Q: What is the target, and where does the binder sit?

A: It is a secreted protein from Paracoccaceae, possibly a single domain of it. A nanobody sits across strands and loops rich in aromatic and acidic residues. All structures and binding effects here are predictions from computer models, not measurements.

Q: Here are the sequences, each numbered sequentially rather than by an antibody scheme.

Target: MRIAALIALVASPALGADDRPLSAEAFAALTTGRTITYSSGGIYYGTEQYLPGRRVIWTFGDYCQEGRWDARDDMICFTYEDDEAPSCWIFRRRADGLAAWDDDDPEGEPLVSTYQSRAPMACGPEVGV

Starting nanobody: QVQLVESGGGLVQAGDSLRLSCAASGRTDSLKMTAWFRQAPGKEREFVAAIKLSSGTTYYADSVRGRFTISKDNAKNTVNLRMNSLKSEDTAIYYCAASLRNLSPGYKREGVYDYWGQGTQVTVSS

A model of the two together, with the target as the first chain:
Amino acid sequence: MRIAALIALVASPALGADDRPLSAEAFAALTTGRTITYSSGGIYYGTEQYLPGRRVIWTFGDYCQEGRWDARDDMICFTYEDDEAPSCWIFRRRADGLAAWDDDDPEGEPLVSTYQSRAPMACGPEVGV
Amino acid sequence: QVQLVESGGGLVQAGDSLRLSCAASGRTDSLKMTAWFRQAPGKEREFVAAIKLSSGTTYYADSVRGRFTISKDNAKNTVNLRMNSLKSEDTAIYYCAASLRNLSPGYKREGVYDYWGQGTQVTVSS
Repeated sequence: MRIAALIALVASPALGADDRPLSAEAFAALTTGRTITYSSGGIYYGTEQYLPGRRVIWTFGDYCQEGRWDARDDMICFTYEDDEAPSCWIFRRRADGLAAWDDDDPEGEPLVSTYQSRAPMACGPEVGV
Repeated sequence: QVQLVESGGGLVQAGDSLRLSCAASGRTDSLKMTAWFRQAPGKEREFVAAIKLSSGTTYYADSVRGRFTISKDNAKNTVNLRMNSLKSEDTAIYYCAASLRNLSPGYKREGVYDYWGQGTQVTVSS
């Protein structure tokens, strides 16, 4: 629960979005079937395709990895092939997309979605491998 | 633009310790992560250790865990690799690399690092 008591009467939500972390069901509804690009601080971060069954394909712009996500507490946690540990993020809805904070660095610059489509992700010459 | 310069390499005996430093200059406030990679003769360059610059979270390859320590020195704008209990298998050119992205997965991937140093040689003789 972020700062609910401090700002209960200050505003209509200035951004128009509920500031609570997304549940698994809400996250799935907003993402499944979409390919979403994220940036941080105005710099491209990566692109994720969200597939049925909580499956994902991710790239940092170099090559693609397949993975999956779960909900853990208020986080969405991603596990990718060849990675040893999950990567967990607090996702929130914003008026123009999604924002995500790394649980290892919650005070850091968040990821923000900058583009989305329903097209499959292009993974270069080995698309569909 | 960022420049990275490694120092501290050299010839040591097995069992010795050595400390590498990576000095960053230029627009360093944009950096989110620093890592060390190494390349032994005839081998692919491999991940050694990484540190998130904001949180201080560290990551290590299994082959060095418990022997190597990555740390940052904000006052000197350096990232250091303290290498203890050196083995002949640690002989390599050690490279400093830095990323504009705060990597949680993907820190082992060379393609996510935007800046690279020239490398410093570490030779461990038995």

This nanobody is the first template, the best design so far against which each mutant is compared. What does G106S do?

A: The binder's Gly106, in CDR3, only grazes target Phe60. The mutant scores below the template. Serine packs against Phe60 and hydrogen-bonds to target Gln65, but binder Ser104, Pro105 and Arg109 each lose a contact, suggesting that the side chain shifts the loop.

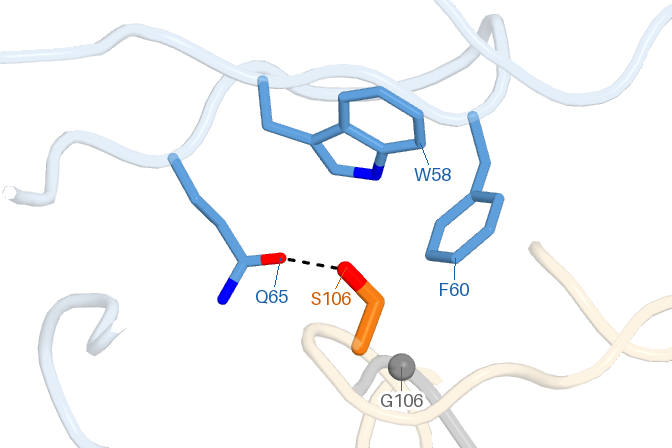
G106S beside target Trp58, Phe60 and Gln65, with the old side chain gray, the new one orange and target residues blue. The close-ups each come from a single predicted structure, whose polar contacts are dashed; the text counts only contacts that most of the models share.

Q: What about R109M?

A: Arg109 in CDR3 lies against target Phe60 and Tyr63, forms a salt bridge with target Asp62, and hydrogen-bonds to Tyr63 and Gln65. The modelled interface deteriorates sharply, and no reliable pose emerges. Methionine is long but cannot supply the charge or hydrogen-bond donors, which probably explains the loss.

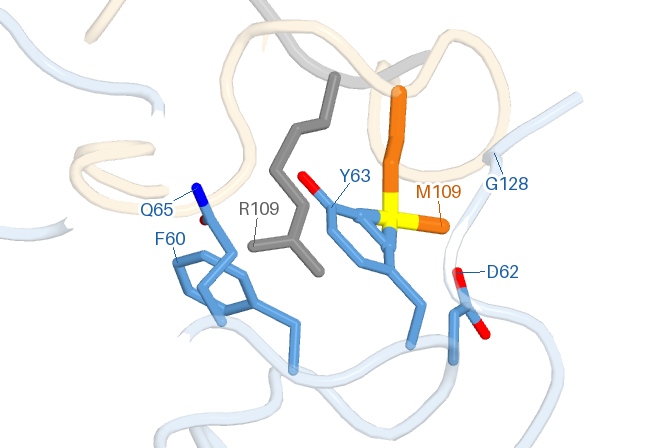
R109M near target Phe60, Asp62, Tyr63 and Gln65.

Q: And L103Y?

A: Leu103 in CDR3 rests on target Phe60. The replacement is predicted to impair binding. Tyrosine also reaches target Tyr45, but binder Arg101 loses its hydrogen bonds to the target backbone, and Ser104 its bond to target Asp102. The rigid ring may displace its neighbours.

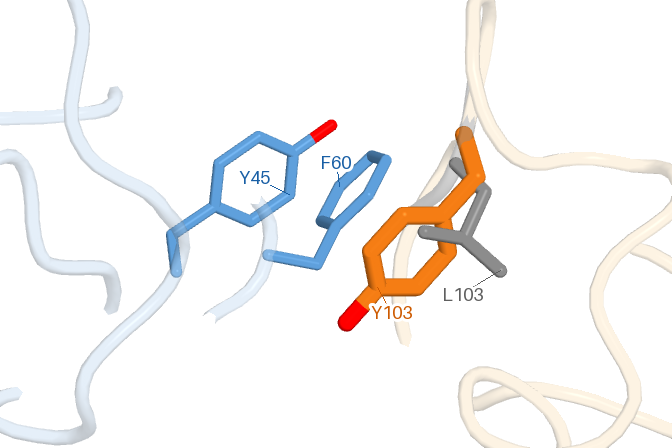
L103Y beside target Tyr45 and Phe60.

Q: How does L103I+G106M+K108N+G111Y fare?

A: Within CDR3, Leu103 and Gly106 meet target Phe60, Lys108 pairs with target Glu84, and Gly111 brushes target Asp62. The mutant scores far below the template, with no dependable pose. Losing a charge pair or filling both glycine positions could be responsible.

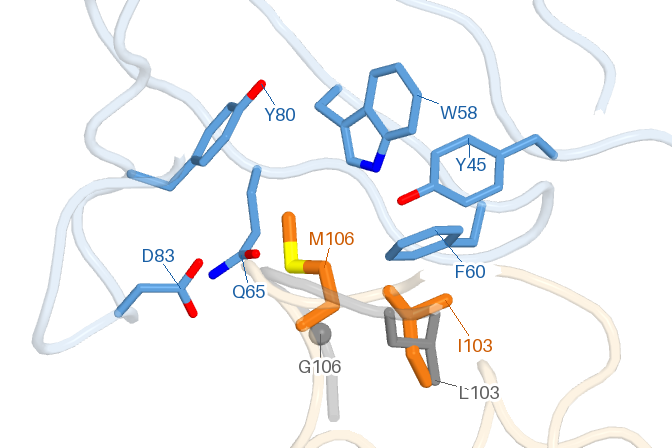
G106M and L103I near target Tyr45, Trp58, Phe60 and Gln65.

Q: What happens with G106P?

A: Gly106 has just its faint contact with target Phe60. Proline is predicted to be strongly deleterious. It packs there, but binder Asn102 and Ser104 lose their hydrogen bonds to target Asp105 and Asp102. Together with serine, this suggests the loop needs glycine's flexibility or small size.

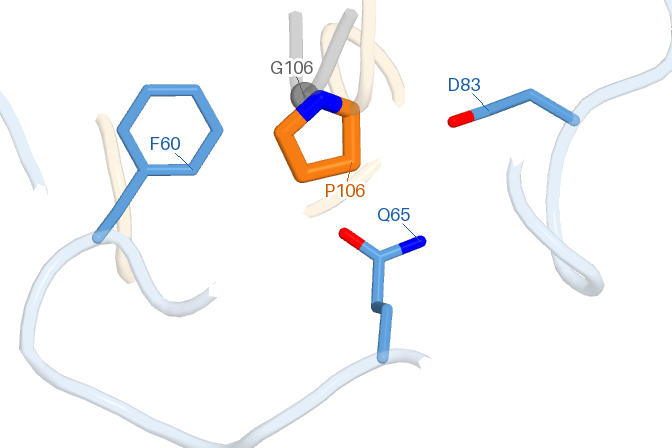
G106P beside target Phe60, Gln65 and Asp83.

Q: What of S30T+K32Q+S54R+P105L?

A: Ser30 and Lys32 in CDR1 make no lasting contact, Ser54 in CDR2 skims target Asp105, and Pro105 in CDR3 sits on target Phe60 and Ser87. The modelled interface improves, and this mutant becomes the template. Leu105 adds target Tyr80 to proline's contacts, and binder Leu103 now reaches target Tyr45. The other new residues make no steady contact. Fuller hydrophobic packing is plausible, though no replacement is isolated.

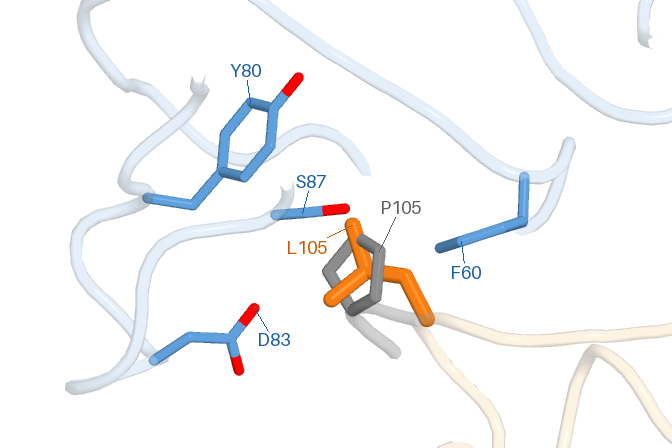
P105L among target Phe60, Tyr80, Asp83 and Ser87.

Q: What does R101T+L105F do?

A: Arg101 in CDR3 hydrogen-bonds to the backbone of target Tyr45 and Phe60 and leans on Tyr45, while Leu105 touches target Phe60, Tyr80 and Ser87. The pair is predicted to impair binding severely. Phe105 adds target Trp58, and Thr101 still touches Tyr45 but makes neither hydrogen bond. That loss is a likely cause, although the larger ring could contribute.

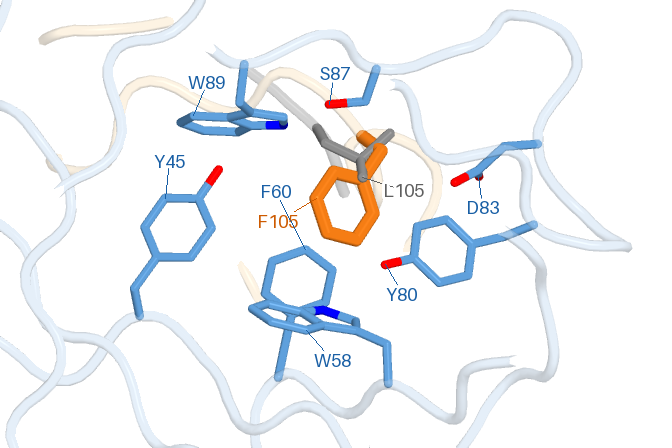
L105F surrounded by target Trp58, Phe60, Tyr80 and Ser87.

Q: And S55N+L103Q?

A: Ser55 in CDR2 hardly reaches target Asp105, and Leu103 packs against target Tyr45 and Phe60. This mutant scores far below the template. Asn55 bonds to the backbone of target Asp104, and binder Lys52 switches from Asp105 to Asp104. Gln103 scarcely meets either ring, perhaps because a polar amide suits them poorly.

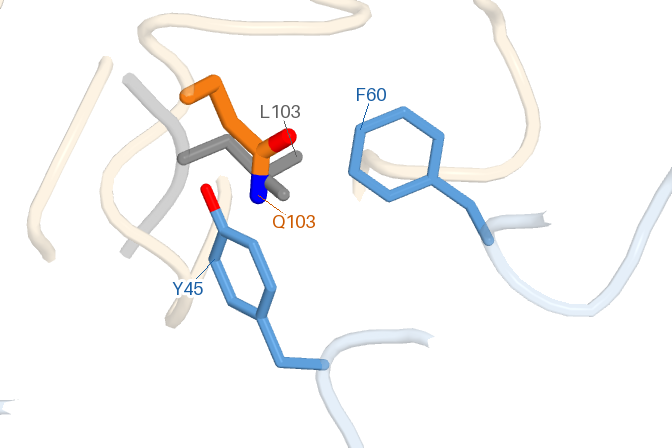
L103Q beside target Tyr45 and Phe60.

Q: How about R109F?

A: Arg109 engages target Phe60, Asp62, Tyr63 and Gln65. The replacement is predicted to be highly deleterious, leaving the pose uncertain. Like methionine, phenylalanine offers packing without the salt bridge or hydrogen bonds, so arginine's polar tip seems to matter.

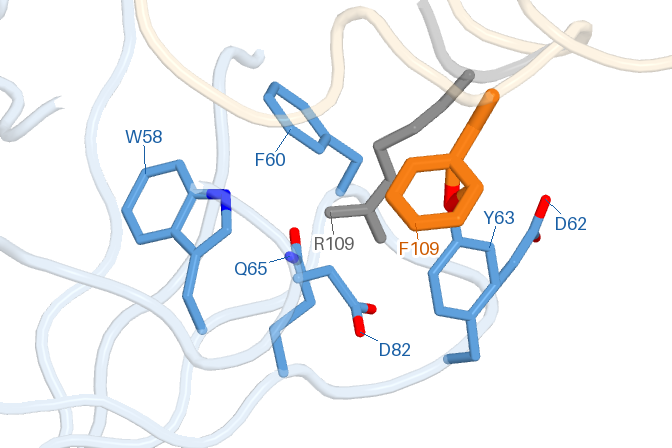
R109F near target Phe60, Asp62, Tyr63 and Gln65.

Q: What does L103N do?

A: Leu103 covers target Tyr45 and Phe60. The modelled interface deteriorates greatly, and no convincing pose is found. Asparagine is close to leucine in size but polar, so this aromatic patch probably prefers a hydrophobic partner.

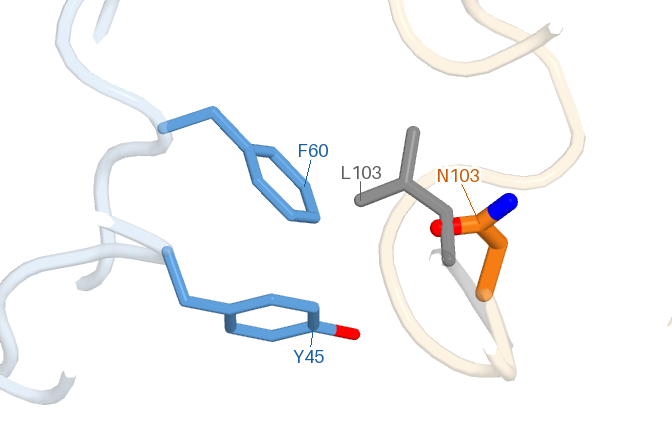
L103N beside target Tyr45 and Phe60.

Q: And R101E?

A: Arg101 donates hydrogen bonds to the backbone of target Tyr45 and Phe60. Glutamate scores far below it, without a trustworthy pose. A carboxylate cannot donate those bonds, and the acidic site may repel it.

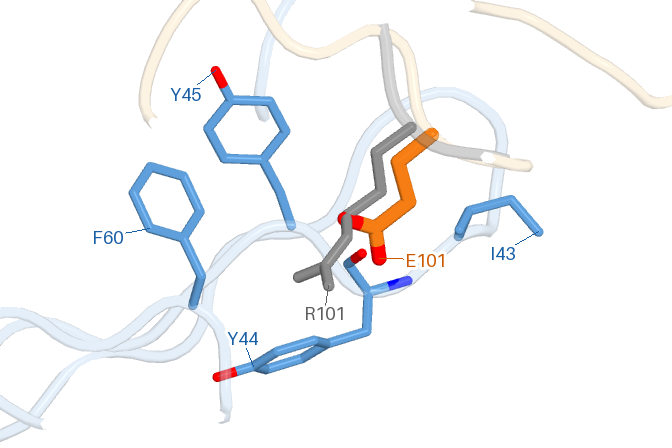
R101E laid onto the earlier design's pose, near target Ile43, Tyr44, Tyr45 and Phe60.

Q: What about L100I+S104E+L105Y+V112M?

A: In CDR3, Leu100 grazes target Ile43, Ser104 bonds to target Asp102, Leu105 touches target Phe60, Tyr80 and Ser87, and Val112 rests on Phe60. The combination is predicted to impair binding greatly, and its placement is unresolved. Glu104 could repel Asp102, but crowding by the larger side chains is also possible.

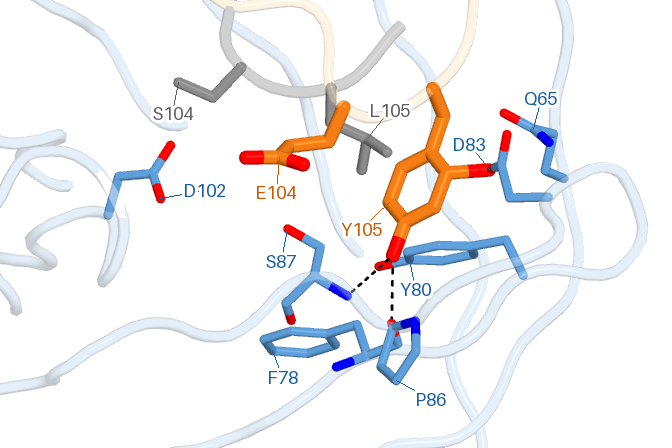
L105Y and S104E near target Tyr80, Asp83, Ser87 and Asp102.

Q: What does S55N do alone?

A: Ser55 is only marginally in contact with target Asp105. The replacement is predicted to be beneficial and joins the template. Asparagine hydrogen-bonds to Asp105, probably thanks to its longer reach. This points to L103Q as the problem in the earlier pair.

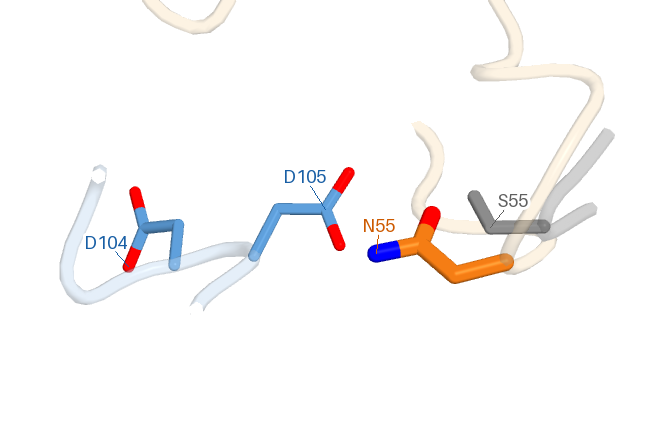
S55N beside target Asp104 and Asp105.

Q: How does R101Y+N102Y+L103I+S104D fare?

A: Arg101 and Leu103 engage target Tyr45 and Phe60, while Asn102 and Ser104 bond to target Asp105 and Asp102. The modelled interface deteriorates drastically, with no reliable pose. Several hydrogen-bonding residues change at once and an acid arrives beside an acid, so the blame cannot be divided.

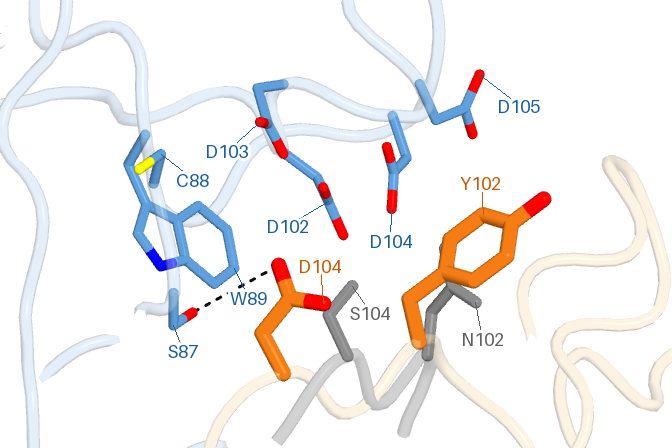
S104D and N102Y near target Ser87, Asp102, Asp104 and Asp105.

Q: And S104G+G106T?

A: Ser104 hydrogen-bonds to target Asp102, and Gly106 brushes target Phe60. The mutant scores far below the template and has no settled pose. Removing the hydroxyl or stiffening the loop with threonine could each explain this.

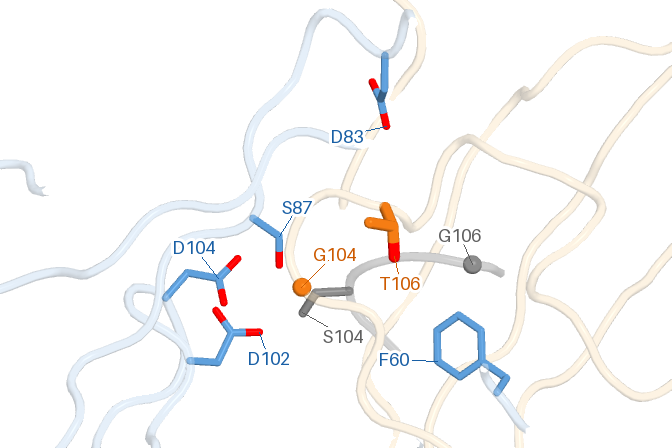
S104G and G106T near target Phe60, Asp83, Ser87 and Asp102.

Q: What of R101I+N102Y+K108F+G111R?

A: Arg101 holds the target backbone, Asn102 bonds to target Asp105, Lys108 pairs with target Glu84, and Gly111 skims target Asp62. The set is predicted to be strongly deleterious, again without a credible pose. Trading polar contacts for largely hydrophobic side chains probably costs too much, though none is tested separately.

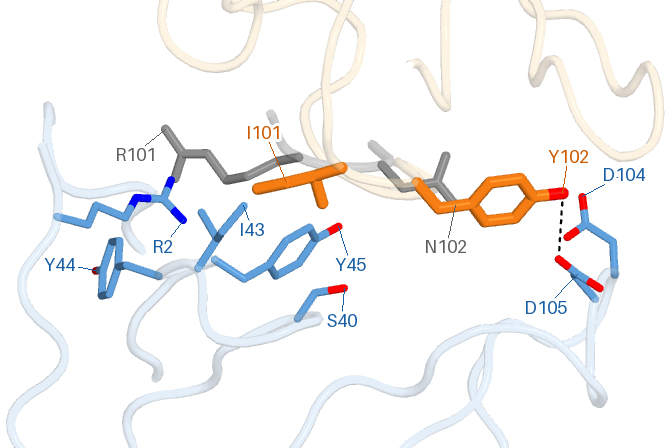
R101I and N102Y near target Tyr44, Tyr45, Asp104 and Asp105.

Q: What happens with L103M+L105H?

A: Leu103 lies on target Tyr45 and Phe60, and in this template Leu105 touches target Tyr80, Asp83 and Ser87. The pair is predicted to improve binding and is carried forward. Met103 keeps both aromatic contacts, His105 packs only on Ser87, and binder Lys52 loses its salt bridge with target Asp102. These contacts do not explain the gain, and neither replacement can be credited alone.

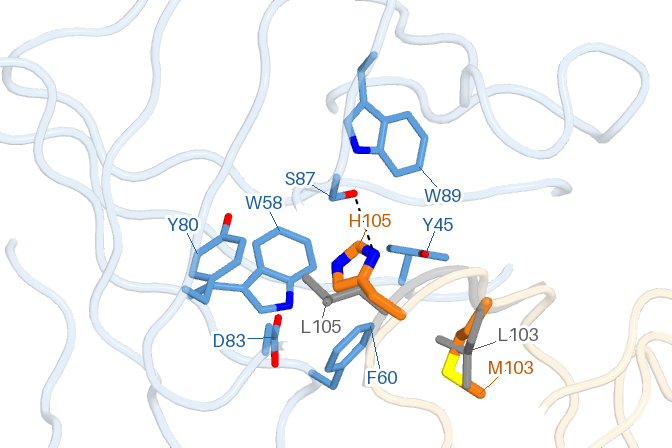
L105H and L103M near target Tyr45, Phe60, Tyr80 and Ser87.

Q: Which design is best overall?

A: That latest template, which carries S30T+K32Q+S54R+S55N+L103M+P105H. It scores far above the starting nanobody, and its interface is predicted with confidence.

Final nanobody: QVQLVESGGGLVQAGDSLRLSCAASGRTDTLQMTAWFRQAPGKEREFVAAIKLRNGTTYYADSVRGRFTISKDNAKNTVNLRMNSLKSEDTAIYYCAASLRNMSHGYKREGVYDYWGQGTQVTVSS

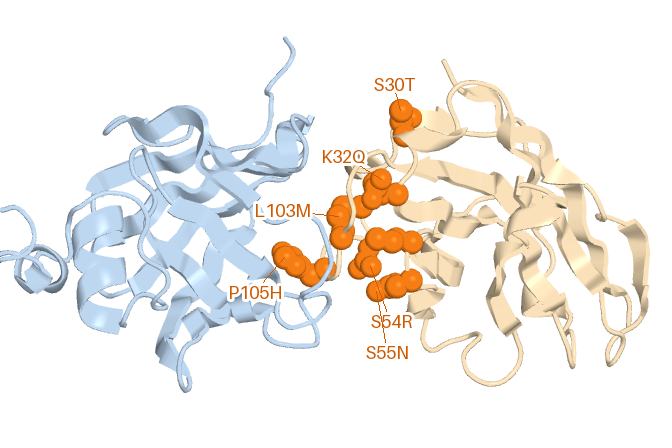
The final complex, with the target pale blue, the binder pale orange and side chains that differ from the start as orange spheres.

Q: What does this target want from a binder?

A: The predictions favor a CDR3 that covers target Tyr45 and Phe60 while offering hydrogen-bond donors and positive charge around them. Binder Arg101 bonds to the target backbone, and Arg109 engages target Asp62, Tyr63 and Gln65. Position 103 suits a flexible hydrophobic side chain, leucine or methionine, and position 106 suits glycine. Position 105 accommodates proline, leucine or histidine.

Around the edge, binder Lys52, Arg54, Asn55 and Asn102 meet target Asp105 in the final model, Ser104 meets target Asp102, and Lys108 meets target Glu84. Of these, only position 55 is tested alone.

The predictions disfavor replacing Arg101 or Arg109, putting an amide or tyrosine at 103, adding a side chain at 106, and introducing acids into CDR3. Extra packing does not appear to repay the loss of the loop's hydrogen bonds.